# Designing a minibinder against the DEAF1 SAND domain

The target is the SAND domain of human deformed epidermal autoregulatory factor 1 homolog (DEAF1).

Target sequence: NWDPSVYDSELPVRCRNISGTLYKNRLGSGGRGRCIKQGENWYSPTEFEAMAGRASSKDWKRSIRYAGRPLQCLIQDGILN

Starting binder: SVEERIEEQKKYLEKARRKLIAKGEKKLLREIVEAIKNGDRKKFTELLAKVFELGLEKLANELEYFFYEGRQLVTKYGVDLSFVVEGV

Folding the sequences together gives this model.
């Protein structure tokens, strides 16, 4: 039921009105690593979330979305660590 | 059933119609429907940012879900989306 792009090495992601590209091979356990490219810069999931104005969020997995679904769904399905 | 799934997907668009018309954003509504019809991801993403700027975060998330999930279903079964912009 996932869009085929979900299996690409790079995923379009969004938090609120800010979009970026998540590079799966840069995402470490627990959200480690500056794996999200936005513009010319690289951000960890929590940094990307903060840039979108959700710095007080409890969980980047619920704030950052791929194709309208929280990243938590991809983690639960084994697509992301 | 397929019919129920289609009706659920159409509800996202009906909600978009109601909320955007209430905000006086008839042009934005038309542009969103056109981007959906064309599968224009780049244009859709630009338009979605405007929905967020209007303070309609839940709607923006629902429209994004529709674009990637519901659009495929309604396109597969030939559902005409003109109902969303009727009279707009």
């Amino acid at each position: 039921n996932w869009d085929p792009s979900v299996y690409d090495s790079e995923l379009p992601v969004r938090c609120r009105n800010i979009s970026g590209t998540l590079y799966k091979n840069r995402l470490g356990s627990g959200g480690r690593g500056r794996c999200i490219k936005q513009g010319e810069n690289w951000y960890s999931p929590t940094e990307f979330e903060a840039m979108a104005g959700r710095a007080s969020s409890k969980d980047w997995k619920r704030s950052i979305r791929y194709a309208g679904r929280p990243l938590q769904c991809l983690i639960q399905d084994g697509i992301l660590n | 059933s397929v019919e129920e799934r289609i009706e659920e997907q159409k509800k996202y668009l009906e909600k978009a119609r109601r909320k955007l018309i209430a905000k006086g954003e008839k042009k934005l509504l038309r542009e969103i429907v056109e981007a959906i019809k064309n599968g224009d991801r780049k244009k859709f993403t630009e338009l979605l940012a405007k929905v967020f700027e209007l303070g309609l975060e839940k709607l923006a998330n629902e429209l994004e879900y529709f674009f990637y999930e519901g659009r495929q279903l309604v396109t597969k079964y030939g559902v005409d989306l003109s109902f969303v912009v009727e009279g707009v």

Every structure and outcome here is a computed prediction, and none has been confirmed by experiment.

## Trial 1

In the starting design, our first baseline, binder Glu57 forms salt bridges with target Arg16 and Arg54, while binder Asn61 hydrogen-bonds to target Arg14 and rests against target Arg65. True or false: Glu57Trp with Asn61Trp is predicted to favor binding?

False; the pair is predicted to disfavor it, and the binder has no reliable placement. Bulky, neutral rings probably make poor substitutes for polar partners of these arginines.

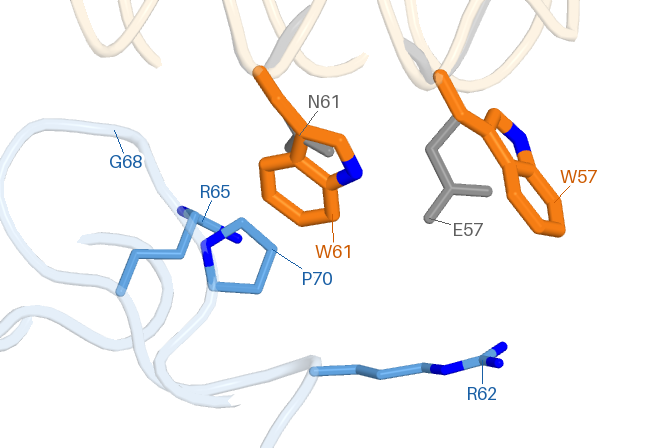
Asn61Trp and Glu57Trp, with the old binder overlaid on the new pose, showing old side chains in gray, new ones in orange, and target Arg62, Arg65, Gly68 and Pro70 in blue. Throughout, dashed lines are the polar contacts of just the one model drawn; only those that persist from model to model count as bonds in the text.

## Trial 2

Binder Gln72, on helix 4, has no steady target contact. Does Gln72Tyr make the binder less effective?

No; predicted binding is about equal, and the baseline stays. The pose is uncertain, so we cannot say what the tyrosine touches.

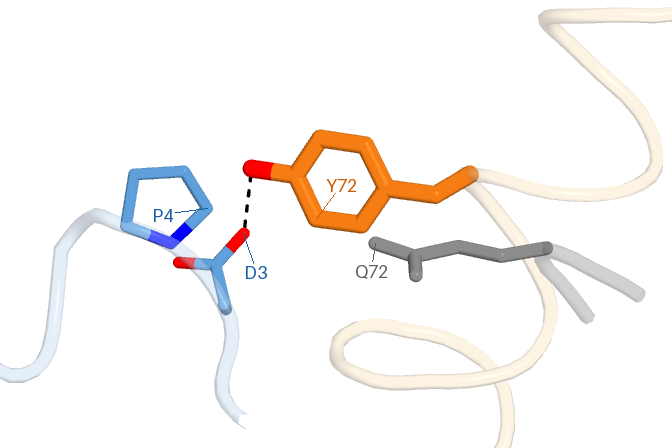
Gln72Tyr with target Asp3 and Pro4.

## Trial 3

On binder helix 4, Glu57 pairs with target Arg16 and Arg54, and Tyr68 lies against target Ala67. Do Glu57Tyr and Tyr68Ile weaken the interaction?

Yes, the modelled interaction weakens, and no dependable pose emerges. Losing either the acid or the ring at 68 could be responsible.

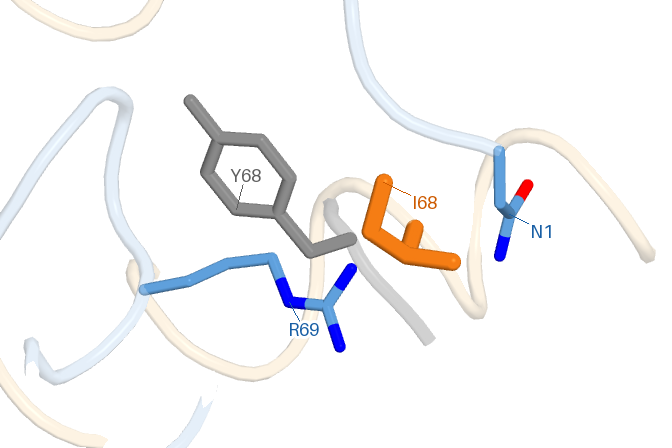
Tyr68Ile with target Asn1 and Arg69, the old binder overlaid on the new pose.

## Trial 4

Binder Phe52, on helix 3, touches target Arg14, Arg16 and Asn17, and binder Asn61 meets target Arg14 and Arg65. Binder Lys27 and Phe66 have no steady contacts. Does a variant with Lys27Glu, Phe52Arg, Asn61Asp and Phe66Asn retain less affinity?

Yes, it is predicted to retain less, and its placement is unclear. An arginine facing target arginines may be repelled, but we cannot separate the four changes.

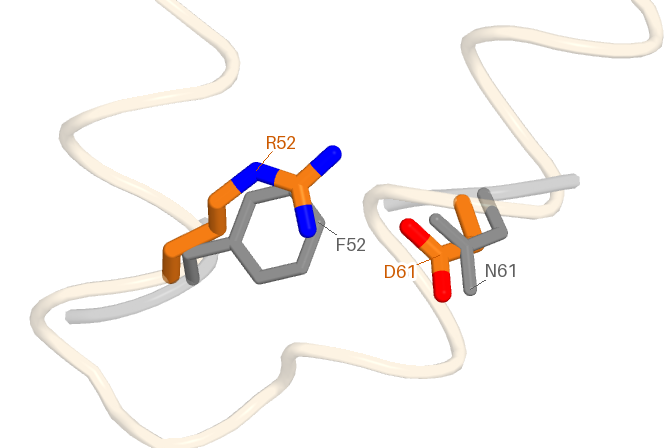
Phe52Arg and Asn61Asp, the old binder overlaid on the new pose, with no target residue near enough to draw.

## Trial 5

Binder Tyr65, on helix 4, only grazes target Ala67, Gly68 and Arg69. True or false: Tyr65Arg is expected to favor binding?

True, and it joins the baseline. The new arginine packs against target Arg69 despite their like charges, so the contacts do not readily explain the gain.

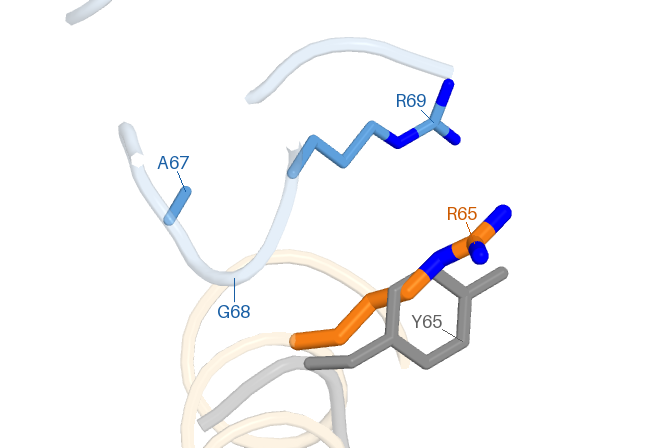
Tyr65Arg with target Ala67, Gly68 and Arg69.

## Trial 6

The binder's Thr45 brushes target Ser19, its Phe52 meets target Arg16 and Asn17, its Arg65 meets target Arg69, and its Tyr68 touches target Asp3 and Ala67. Do Thr45Gln, Phe52Tyr, Arg65Glu and Tyr68Arg render it less effective?

Yes, predicted binding is far poorer. There is no trustworthy pose to explain why, but offering target Arg69 an acid is evidently not enough to rescue this combination.

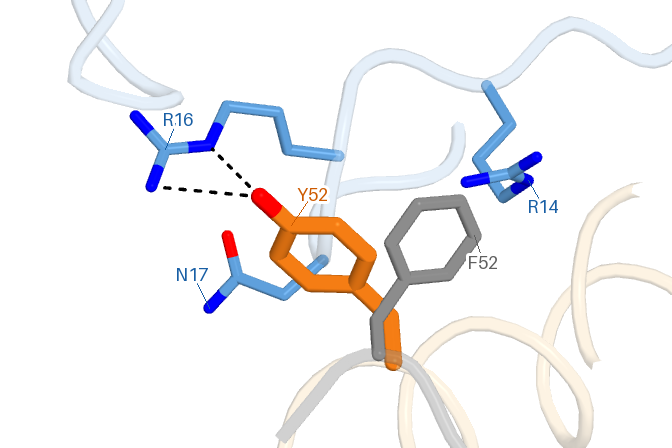
Phe52Tyr with target Arg14, Arg16 and Asn17.

## Trial 7

In this baseline, binder Glu57 only skims target Arg16. Does Glu57Tyr alone weaken the interaction?

Yes, the computed interaction weakens, and the pose is unresolved. The acid may help attract this arginine-rich surface even without a close contact.

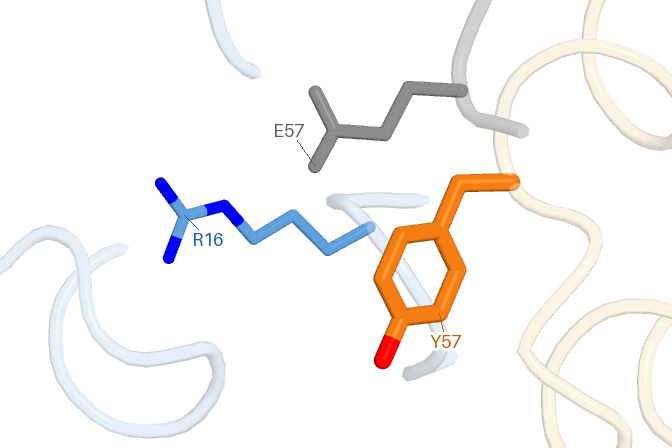
Glu57Tyr with target Arg16.

## Trial 8

Binder Asn61, on helix 4, hydrogen-bonds to target Arg14 and touches target Arg65. Does the Asn61Asp variant retain less affinity than the baseline?

No, it is predicted to hold more, and the change is kept. Asp61 forms salt bridges with both arginines and packs against target Gly68. Aspartate adds negative charge with almost the same shape, which likely suits this site. The same change was part of the losing set in trial 4, so a group can hide a useful member.

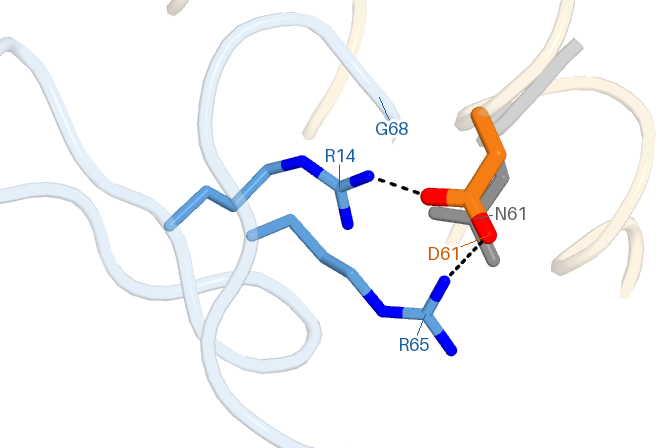
Asn61Asp with target Arg14, Arg65 and Gly68.

## Trial 9

The binder's Phe52 lies against target Arg16 and Asn17, its Glu53 hydrogen-bonds to target Asn17, and its Arg65 bonds to the backbone of target Gly68. Its Gly70 has no steady contact. True or false: Phe52Tyr, Glu53Ala, Arg65Tyr and Gly70Arg together would favor binding?

False; predicted binding is about the same, and the baseline stands. Tyr52 keeps the ring's contacts, Ala53 hardly reaches target Asn17, and Tyr65 and Arg70 find no steady partner. The pose shifts: binder Asp61 loses its salt bridges while binder Arg41 gains hydrogen bonds to target Ser5, perhaps offsetting the loss.

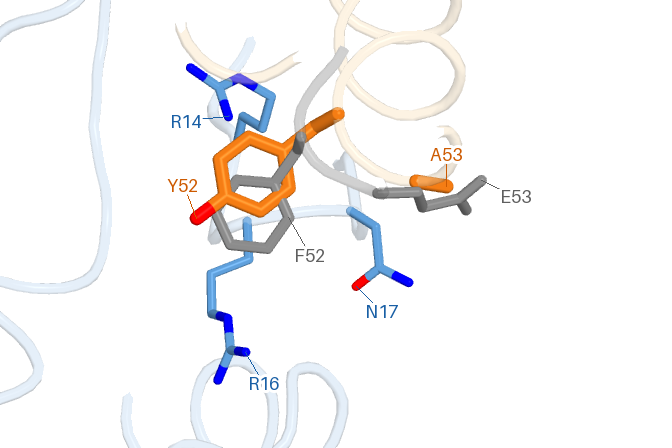
Phe52Tyr and Glu53Ala with target Arg14, Arg16 and Asn17.

## Trial 10

Along binder helix 3, Arg41 grazes target Pro12, Glu46 has no steady contact, Ala49 touches target Asn17, and Phe52 meets target Arg16 and Asn17. Do Arg41Lys, Glu46Lys, Ala49Phe and Phe52Ala make the binder less effective?

Yes, it is predicted to bind less well. Phe49 reaches target Arg14, Asn17 and Ile18, Ala52 loses contact, and the lysines gain nothing. Bulk at 49 or added positive charge might be the cost.

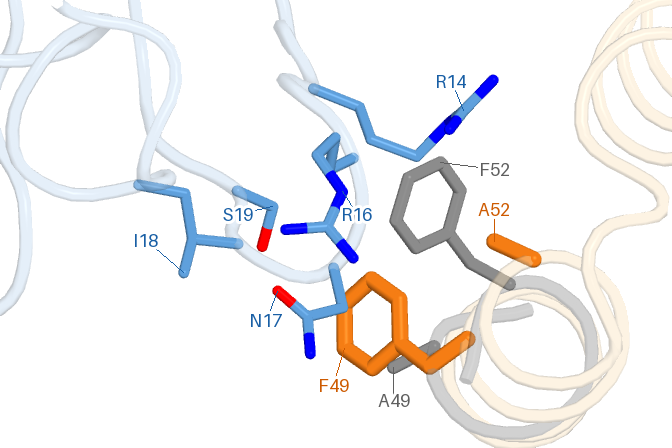
Ala49Phe and Phe52Ala with target Arg14, Arg16, Asn17, Ile18 and Ser19.

## Trial 11

Binder Gln72 now lightly touches target Asp3. Does Gln72Leu weaken the interaction?

Yes, the predicted interaction weakens. Leu72 has no steady contact, although binder Arg41 and Tyr68 gain packing against target Pro12 and Asp3, respectively. A polar side chain may suit this edge better, but the contacts offer little explanation.

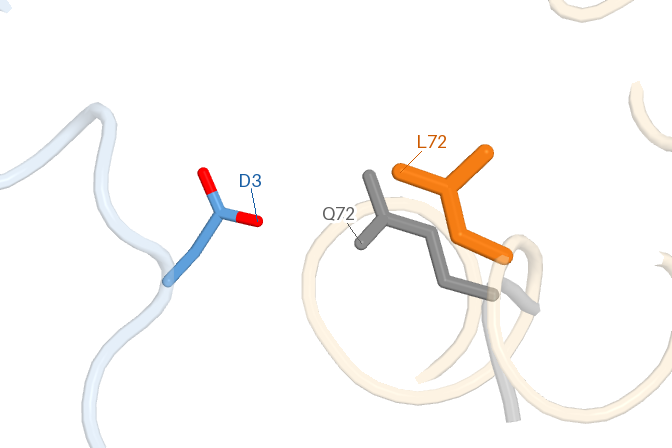
Gln72Leu with target Asp3.

## Trial 12

Binder Glu14, on helix 1, has no steady contact, and Gln72 still brushes target Asp3. Does the variant with Glu14Lys and Gln72Leu retain less affinity?

No, its expected affinity is about the same, and neither change is kept. Neither new residue engages the target. Binder Tyr68 trades target Pro12 for Asp3, and binder Ala49 leaves target Asn17. The lysine may offset the leucine, though these contacts do not show how.

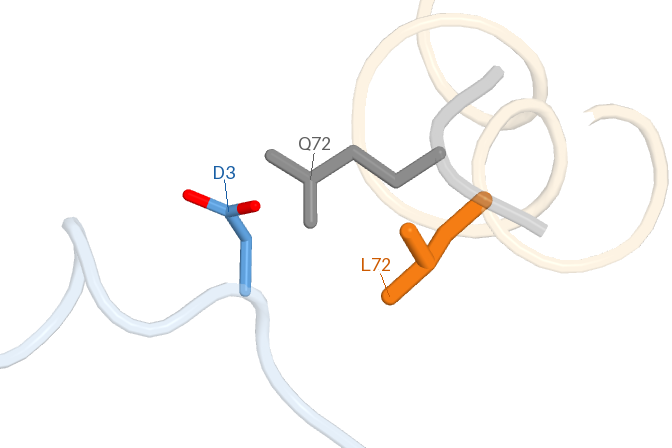
Gln72Leu beside target Asp3.

## Trial 13

Binder Ser82 sits in a loop without a steady target contact, while Gln72 grazes target Asp3. True or false: Gln72Leu with Ser82Asp would favor binding?

False; the pair is predicted to disfavor it. Neither new residue holds a contact, while binder Tyr68 gains target Asp3 and binder Ala49 loses target Asn17. Trial 11 makes the leucine the likelier cause.

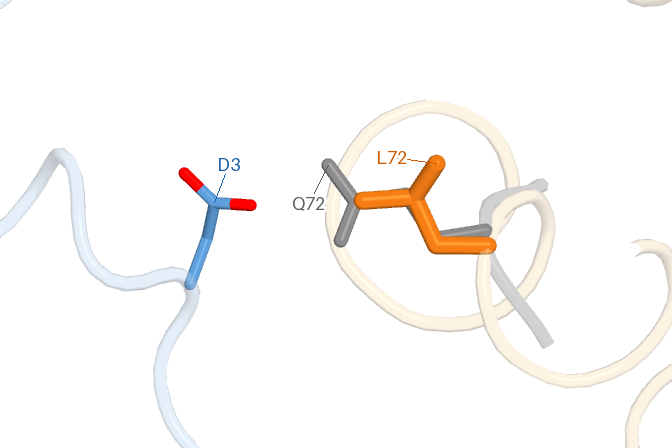
Gln72Leu, shown with target Asp3.

## Trial 14

Binder Tyr12, on helix 1, has no steady target contact, and binder Phe52 rests on target Arg16 and Asn17. Do Tyr12Leu and Phe52Ala render the binder less effective?

No, it is predicted to bind far more effectively, and both enter the baseline. Leu12 makes no steady contact, and Ala52 touches only target Asn17. Elsewhere, binder Thr45 gains target Pro12, binder Ala49 gains target Ile18, and binder Glu57 forms a salt bridge with target Arg16, while some contacts with target Gly68 and Pro12 are lost. The helices may settle differently against the target, but neither change can take sole credit.

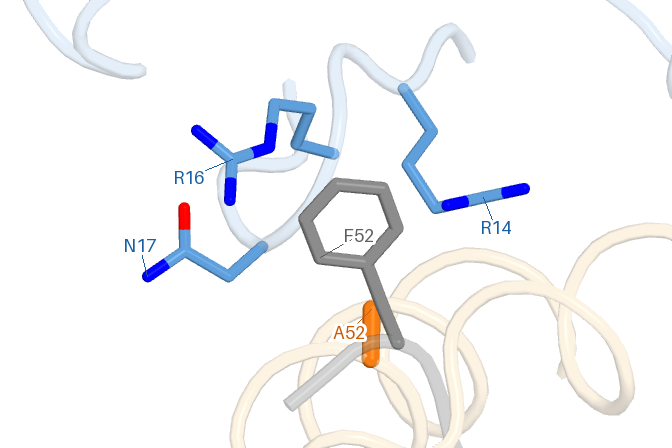
Phe52Ala with target Arg14, Arg16 and Asn17.

## Trial 15

Binder Val2 and Lys27, on helices 1 and 2, lack steady contacts. On helix 3, Leu48 skims target Arg14 and Ala52 touches target Asn17. Do Val2Glu, Lys27Glu, Leu48Gly and Ala52Phe weaken the interaction?

No, the modelled interaction tightens, and this becomes the baseline. The glutamates have no steady partners, Gly48 only grazes target Arg14, and Phe52 regains target Arg16 as binder Glu57 loses its salt bridge. Binder Arg41, Thr45 and Asp61 gain packing against target Asp3, Arg14 and Gly68, respectively. Extra room at 48 or a more negative binder may help. The ring's return suggests that alanine at 52 is not essential to the previous gain.

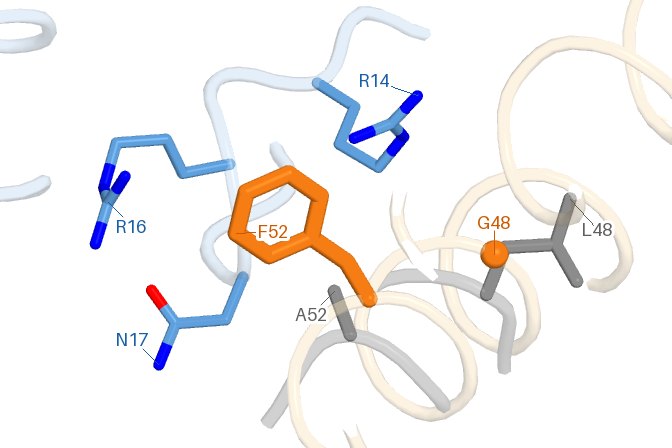
Ala52Phe and Leu48Gly with target Arg14, Arg16 and Asn17.

## Trial 16

Binder Ser82 still has no steady target contact. Does the Ser82Asp variant retain less affinity?

No, it retains about the same predicted affinity, and serine stays. Asp82 also finds no partner, probably lying too far away to matter.

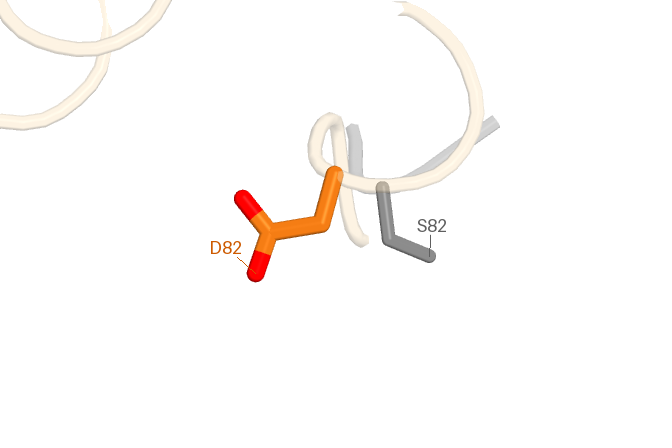
Ser82Asp, with no target residue near enough to draw.

## Trial 17

Binder Phe52 lies against target Arg16 and Asn17. True or false: Phe52Tyr would favor binding?

False; predicted binding is essentially unaffected, and phenylalanine stays. Tyr52 keeps the packing and adds a hydrogen bond to target Arg16, which may merely replace bonding to water.

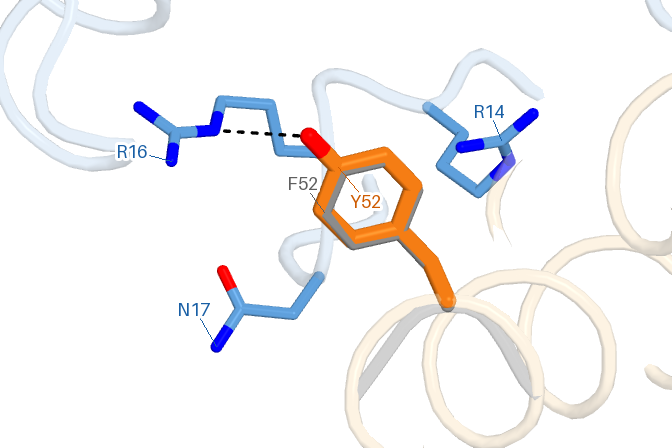
Phe52Tyr with target Arg14, Arg16 and Asn17.

## What does this target want from a binder?

The best design comes from trial 15 and is predicted to bind far better than the start, with a confidently modelled interface. It carries Val2Glu, Tyr12Leu, Lys27Glu, Leu48Gly, Asn61Asp and Tyr65Arg.

Final binder: SEEERIEEQKKLLEKARRKLIAKGEKELLREIVEAIKNGDRKKFTELGAKVFELGLEKLADELERFFYEGRQLVTKYGVDLSFVVEGV

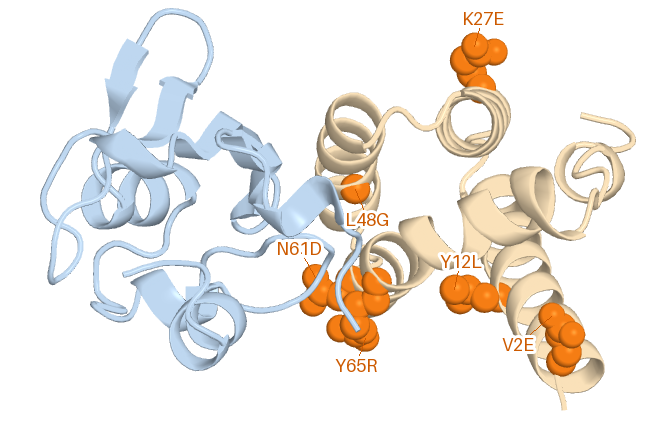
The final complex, with the target pale blue, the binder pale orange, and side chains that differ from the start as orange spheres.

On binder helix 4, the predictions favor acids facing target arginines: Asp61 pairs with target Arg14 and Arg65, and Glu64, never varied, pairs with target Arg14. They also favor arginine over tyrosine at binder position 65, where it hydrogen-bonds to the target backbone at Ala67 and Gly68 despite nearby positive charges. Binder Tyr68 rests against target Asp3 and Pro4.

On helix 3, the favored design pairs Arg41 with target Asp3, sets small Thr45 and Ala49 against the target's Pro12 to Asn17 stretch, and places Phe52 and Glu53 by target Asn17. Position 52 accepts phenylalanine or tyrosine, and alanine in some combinations. Binder Glu2, Leu12, Glu27 and Gly48 arrive only in groups, so their individual value is unknown.

The predictions argue against replacing binder Glu57 with an aromatic residue and, less consistently, against leucine at 72. Bulk at 49 or 61, arginine at 52 and removal of the ring at 68 also look risky, though each appears only alongside other changes.